The starting design is a 65-residue minibinder that lays two helices against a TIGR04076 family protein from the Terrabacteria group.

Target sequence: MSRDFELYDLRVTVVAIEGRSVCGMEVGDYFELINSAHLKIPADKHFCIYALNSVLPFLAAKQRVLAENDWLERDSLMICPDPEERLIMKVERVAKRTMDSDELT

Starting design: HPEREVHELLKRQIRGMLDLAKANRGNPRFRRYLVSQIRQMVDKVSRHYPGFDEEFLRAVRAEIQ

Folding the sequences together gives this model.
Amino acid sequence: MSRDFELYDLRVTVVAIEGRSVCGMEVGDYFELINSAHLKIPADKHFCIYALNSVLPFLAAKQRVLAENDWLERDSLMICPDPEERLIMKVERVAKRTMDSDELT
Amino acid sequence: HPEREVHELLKRQIRGMLDLAKANRGNPRFRRYLVSQIRQMVDKVSRHYPGFDEEFLRAVRAEIQ
């Protein structure tokens, strides 16, 4: 009987493209962060590595419940700063899992 | 107003990383990662977004020194 904690599975979806997507992204394209650390992309799809990099700093925090006044608790929009992309993305919590810390080690 | 919205999203995202760095002072490896990411984003915004708030960028650079 270990220390249980809760993590969210996340989905990051492109919701607008303000530039021209040279990486070939389209509105609706997404990736998921599942089971704490598994990155999943739909079969036969891709996700721009620069867009992924722009949201990576926030994903671990968004997986957990945050203080109610934390903007990450309330706001889900992120932007890829590459001027040729300017992808606007939504980071959503799509499921909650109870994790056992012994299983993660 | 699309350009203004883009600039506000960029500022908010940079502020978000600054806030994470403050919240994680007890994790120096993660803080160093965040500072590196902030610096890269500030440099990219400075190079590619003419008319961006230069005072904001200067303040961020000073904060992450």

Helix 1 runs across the target's F58, W71 and strand L77–I79, while helix 2 and the following loop cover target P57, P81 and P83. All structures and outcomes here are computed predictions, untested by experiment. Each step makes substitutions in the template, the best binder so far, and is judged against it.

Step 1 combines V6I, L10R and L34W. In helix 1, V6 grazes target I79 and L10 packs against target I79 and P81; in helix 2, L34 brushes target P57. The trio probably impairs binding severely, leaving no reliable pose. Charge on a nonpolar patch or tryptophan's bulk could be responsible.

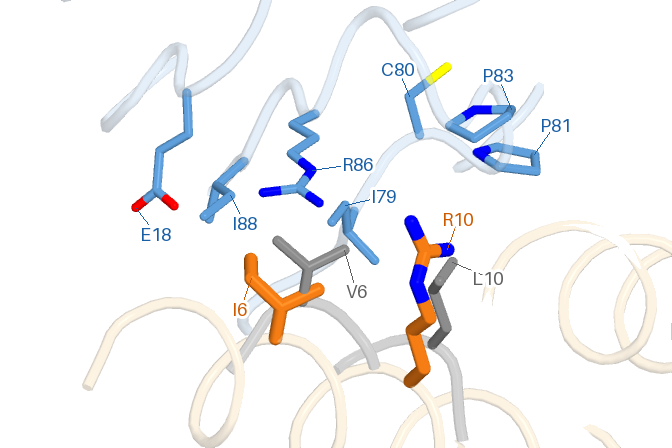
L10R and V6I near target I79 and P81, with old side chains gray, new ones orange and target residues blue. Here and below, any dashes link polar atoms that lie close in one sampled model; the text follows the consensus of the predictions, so the two can differ.

Step 2 tries L10Q, Q13L and Y49V. Beside L10, Q13 hydrogen-bonds to the target backbone at S54 and I79, and the loop's Y49 does so at P81. Predicted affinity comes out far behind the template's, with no convincing placement. Leucine and valine side chains cannot make those bonds, a plausible cause.

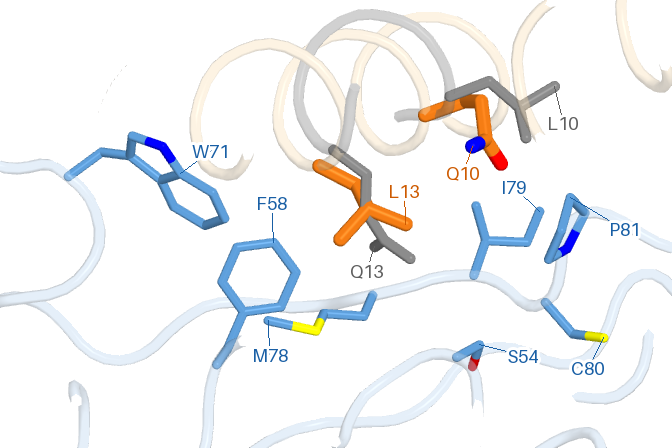
Q13L and L10Q beside target S54, I79 and P81.

Step 3 pairs L9I with G16M in helix 1. L9 rests on target I79 and I88, and G16 just reaches target F58 and W71. For this binder, the pair is predicted to hinder binding. The pose is uncertain, perhaps because methionine needs room that glycine left free.

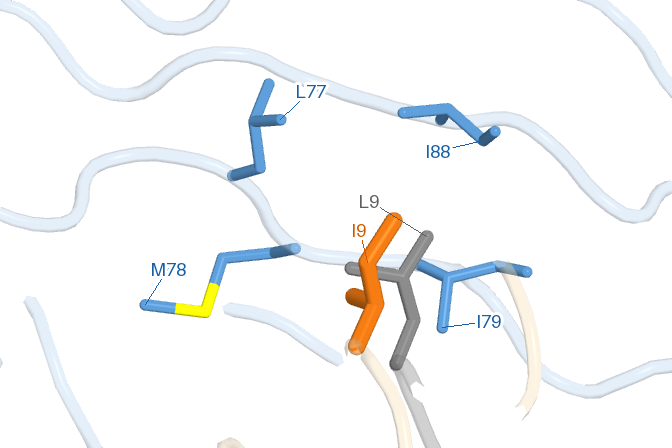
L9I among target L77, M78, I79 and I88.

Step 4 makes R12N, L20F and Y49M. R12 touches target W71, salt-bridges to D75 and bonds to the L77 backbone; L20 lies on target F58, and Y49 on P81 and R86. Under these substitutions, the modelled interface becomes much weaker. No dependable pose emerges, possibly because the arginine's charge and the tyrosine's hydroxyl both go.

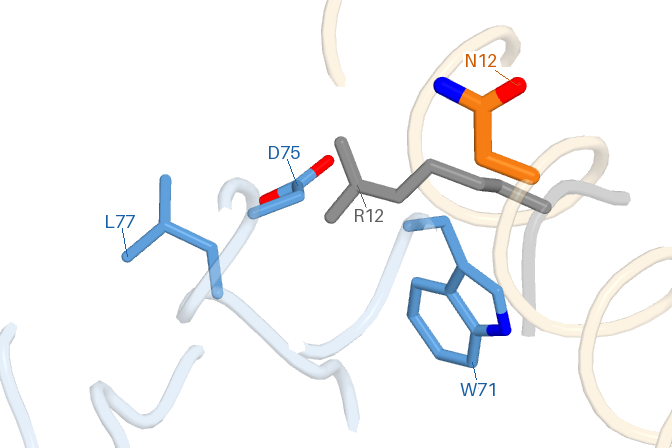
R12N near target W71, D75 and L77.

Step 5 brings L9I, L10M and M41Y. Both leucines contact target I79, while M41 in helix 2 sits on target P81. The set appears to improve predicted binding and becomes the template. I9 lines target L77–I79, M10 keeps leucine's contacts, and Y41 adds a hydrogen bond to the target's I79 backbone. That bond may outweigh R12's lost links to target D75 and L77, though no substitution is isolated. L9I's presence here casts suspicion on G16M in step 3.

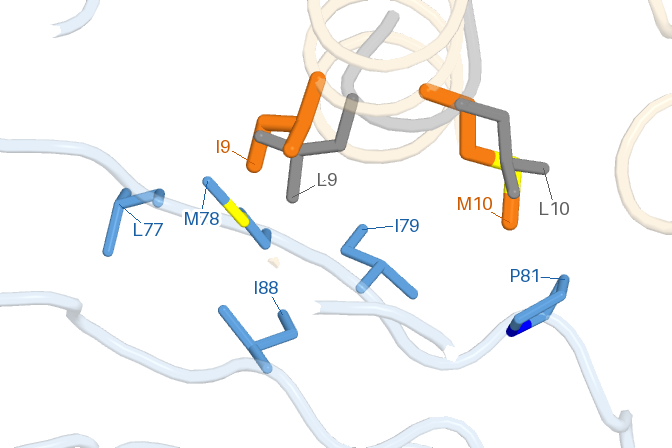
L9I and L10M against target L77, M78, I79 and P81.

Step 6 tests Q13R, Y41F and H48F. Q13 and Y41 both bond to the target's I79 backbone, and H48 leans on target P83. These changes probably damage binding badly, and the model cannot settle on a pose. Phenylalanine lacks the bonding hydroxyl, and arginine may be too long for glutamine's place.

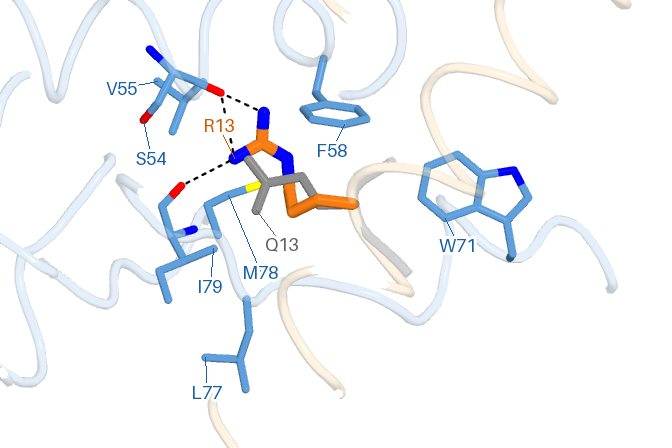
Q13R amid target S54, F58, M78 and I79.

Step 7 introduces Q37H and Q40H in helix 2. Q37 hydrogen-bonds to target N53 and touches P57, whereas Q40 has no lasting partner. Computed affinity falls behind the template's. H37 bonds to the target's N53 backbone and still meets P57, and H40 stays unengaged, so the contacts leave the decline unexplained.

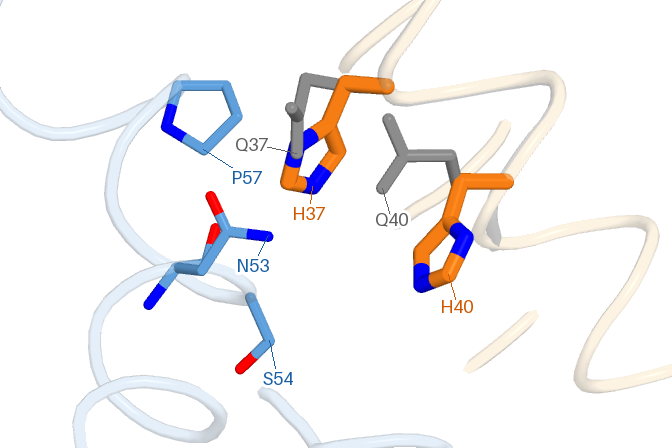
Q37H and Q40H near target N53, S54 and P57.

Step 8 applies H1G, Q13K and Y41M. The backbone of the terminal H1 bonds to target E18, and the residue touches target I88; Q13 and Y41 hold the target backbone. For this binder, the combination is expected to hinder binding greatly. It yields no trustworthy pose, plausibly because both backbone anchors are replaced.

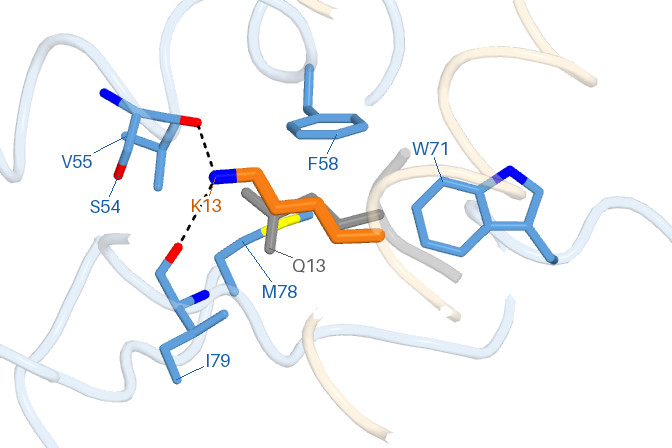
Q13K near target S54, F58 and I79.

Step 9 joins E3L and Q13E. E3 in helix 1 salt-bridges to target R86, and Q13 packs against target F58 and M78 while making its backbone bonds. The interface is predicted to become far weaker, with no credible pose. Glutamate keeps glutamine's shape but cannot donate hydrogen bonds when charged, which may matter alongside the missing salt bridge.

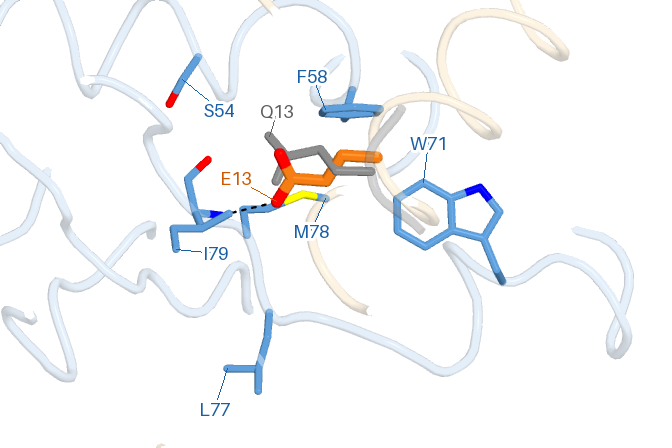
Q13E beside target S54, F58, M78 and I79.

Step 10 makes V6T and R12K, where V6 contacts target I79 and R12 contacts target W71. The pair appears to leave predicted binding about the same, so the template stays. T6 retains its contact, and K12 adds a salt bridge to target D75. Meanwhile H1 lets go of the target and M10 leaves target P81, perhaps cancelling the gain.

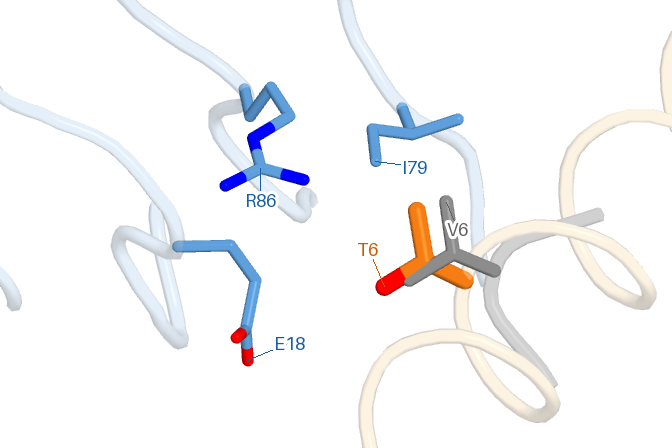
V6T near target E18, I79 and R86.

Step 11 tries H1Y and K44Y. H1 meets target E18 and I88, and K44 in helix 2 lies on target P81 and salt-bridges to D82. Together they probably impair binding. Y1 extends to target A16 and L77, and Y44 reaches target P83 and hydrogen-bonds to D82. The wider contact may not repay the lost charge pair and V6's departure from target I79.

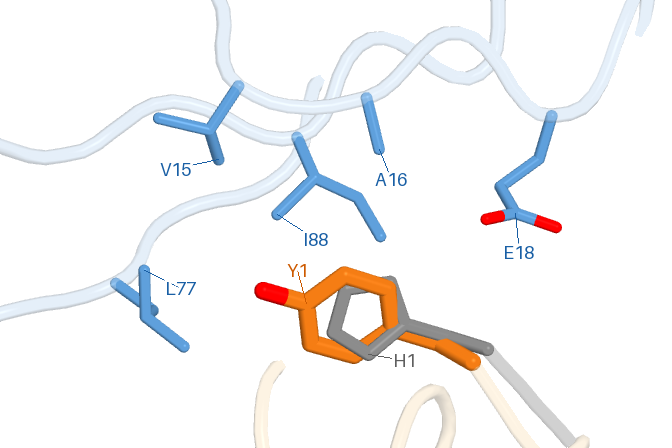
H1Y near target A16, E18, L77 and I88.

Step 12 combines H1S and H48G, replacing the histidines that touch target E18 and I88 and target P83, respectively. Predicted affinity comes out ahead, and this variant becomes the template. S1 has no stable contact and G48 only skims target P83, which Y49 now packs against. Removing the ring at 48 may let Y49 settle closer, although I9 loses target L77 and M10 loses P81.

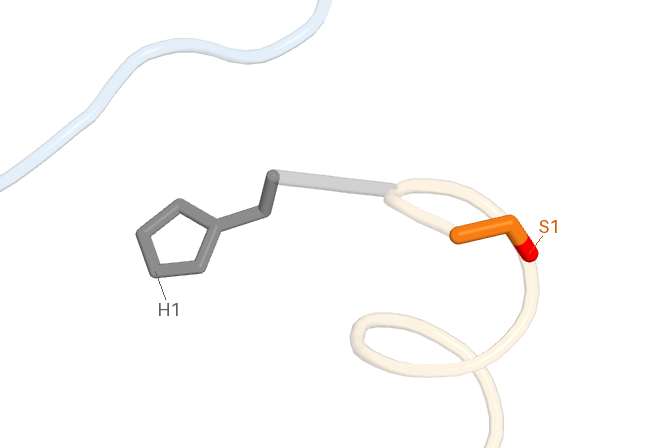
H1S, with the old binder laid onto the new pose and no target residue near enough to draw.

Step 13 makes V6I, R12K and K44R. V6 sits on target I79, R12 grazes W71, and K44 rests on P81. For this binder, the set is modelled as roughly binding-neutral and is not kept. I6 spreads to target E18 and R86, K12 packs against W71, and R44 stays on P81. Neither basic residue forms a salt bridge, and the extra packing seems to add little.

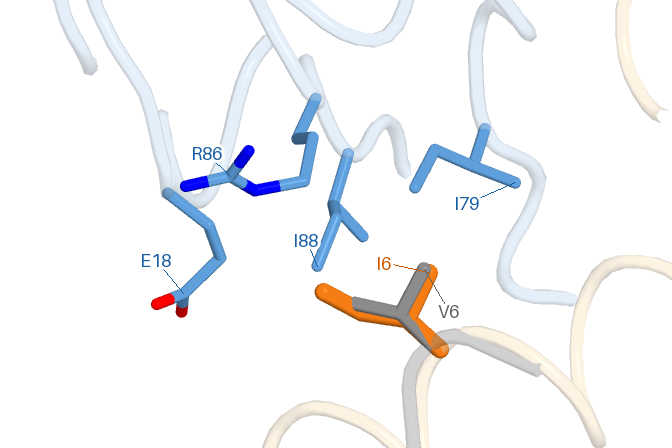
V6I beside target E18, I79 and R86.

Step 14 tests Q13M, G16I and M17F. Q13 holds the target backbone, G16 lies close to target F58 and W71, and M17 covers target P57 and F58. Under these substitutions, the computed interface weakens sharply and no clear pose remains. Lost hydrogen bonds and crowding around target F58 are both plausible causes.

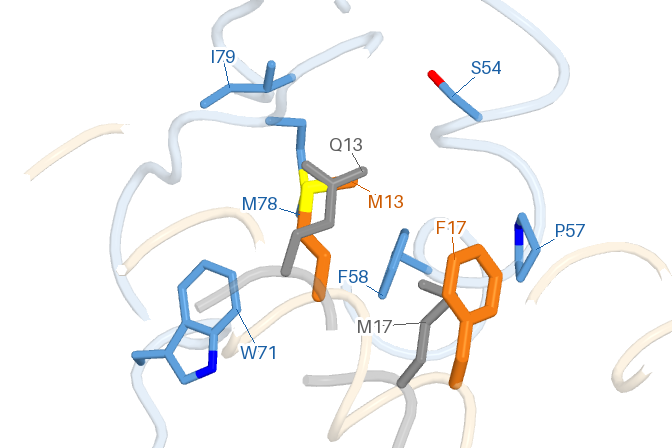
Q13M and M17F near target S54, P57, F58 and I79.

Step 15 brings R12K, Q37A and K44R. R12 skims target W71, Q37 engages target N53 and P57, and K44 touches target P81. The trio appears to improve predicted binding and becomes the template. K12 and R44 salt-bridge to target D75 and D82 respectively, while A37 keeps only P57. Both basic substitutions featured in step 13's tie, so shrinking residue 37, or keeping V6, may allow a better seating.

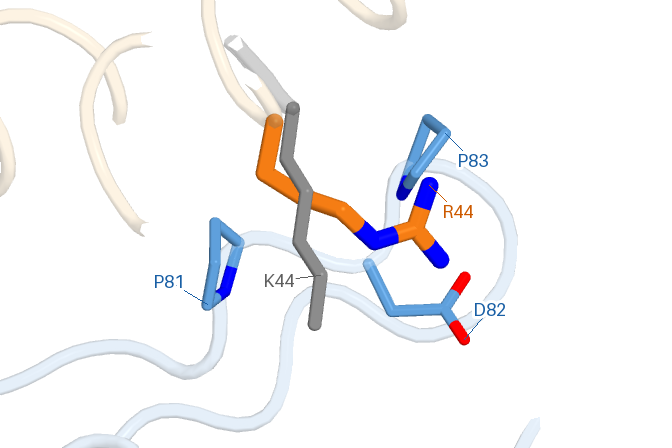
K44R beside target P81, D82 and P83.

Step 16 applies Q13Y, Q40W and Y41K. Q40 now hydrogen-bonds to target N53, while Q13 and Y41 bond to the target backbone. The changes probably impair binding severely, and the placement becomes unreliable. Disturbing all these polar contacts while adding bulky rings may prevent a close fit.

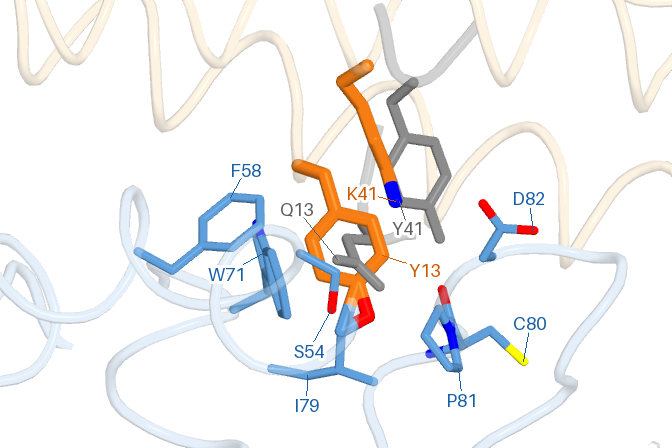
Q13Y and Y41K near target S54, F58, I79 and P81.

The best design comes from step 15 and carries H1S, L9I, L10M, R12K, Q37A, M41Y, K44R and H48G. It is predicted to bind far better than the start, with a confidently modelled interface.

Final design: SPEREVHEIMKKQIRGMLDLAKANRGNPRFRRYLVSAIRQYVDRVSRGYPGFDEEFLRAVRAEIQ

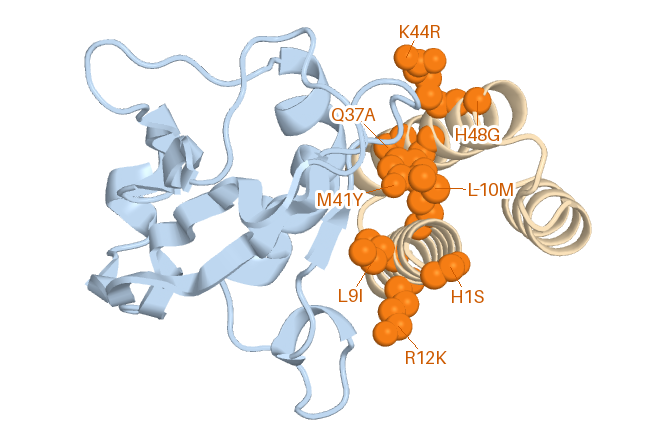
The final complex, with the target pale blue, the binder pale orange and side chains that differ from the start as orange spheres.

For this target, the predictions favor a binder that hydrogen-bonds to exposed backbone through Q13, Y41 and Y49. Every variant replacing one of these fares far worse, though always alongside other substitutions. Around them, the favored side chains are nonpolar: V6, I9 and M10 on target I79, and M17, L20, Y33, L34 and A37 over target P57 and F58. At the edges, binder K12 and R44 complement target D75 and D82, Q40 bonds to target N53, and small residues suffice at binder positions 1 and 48. More tentatively, the predictions argue against enlarging binder G16, putting polar residues at 10, or trading the charge at 44 for aromatic bulk.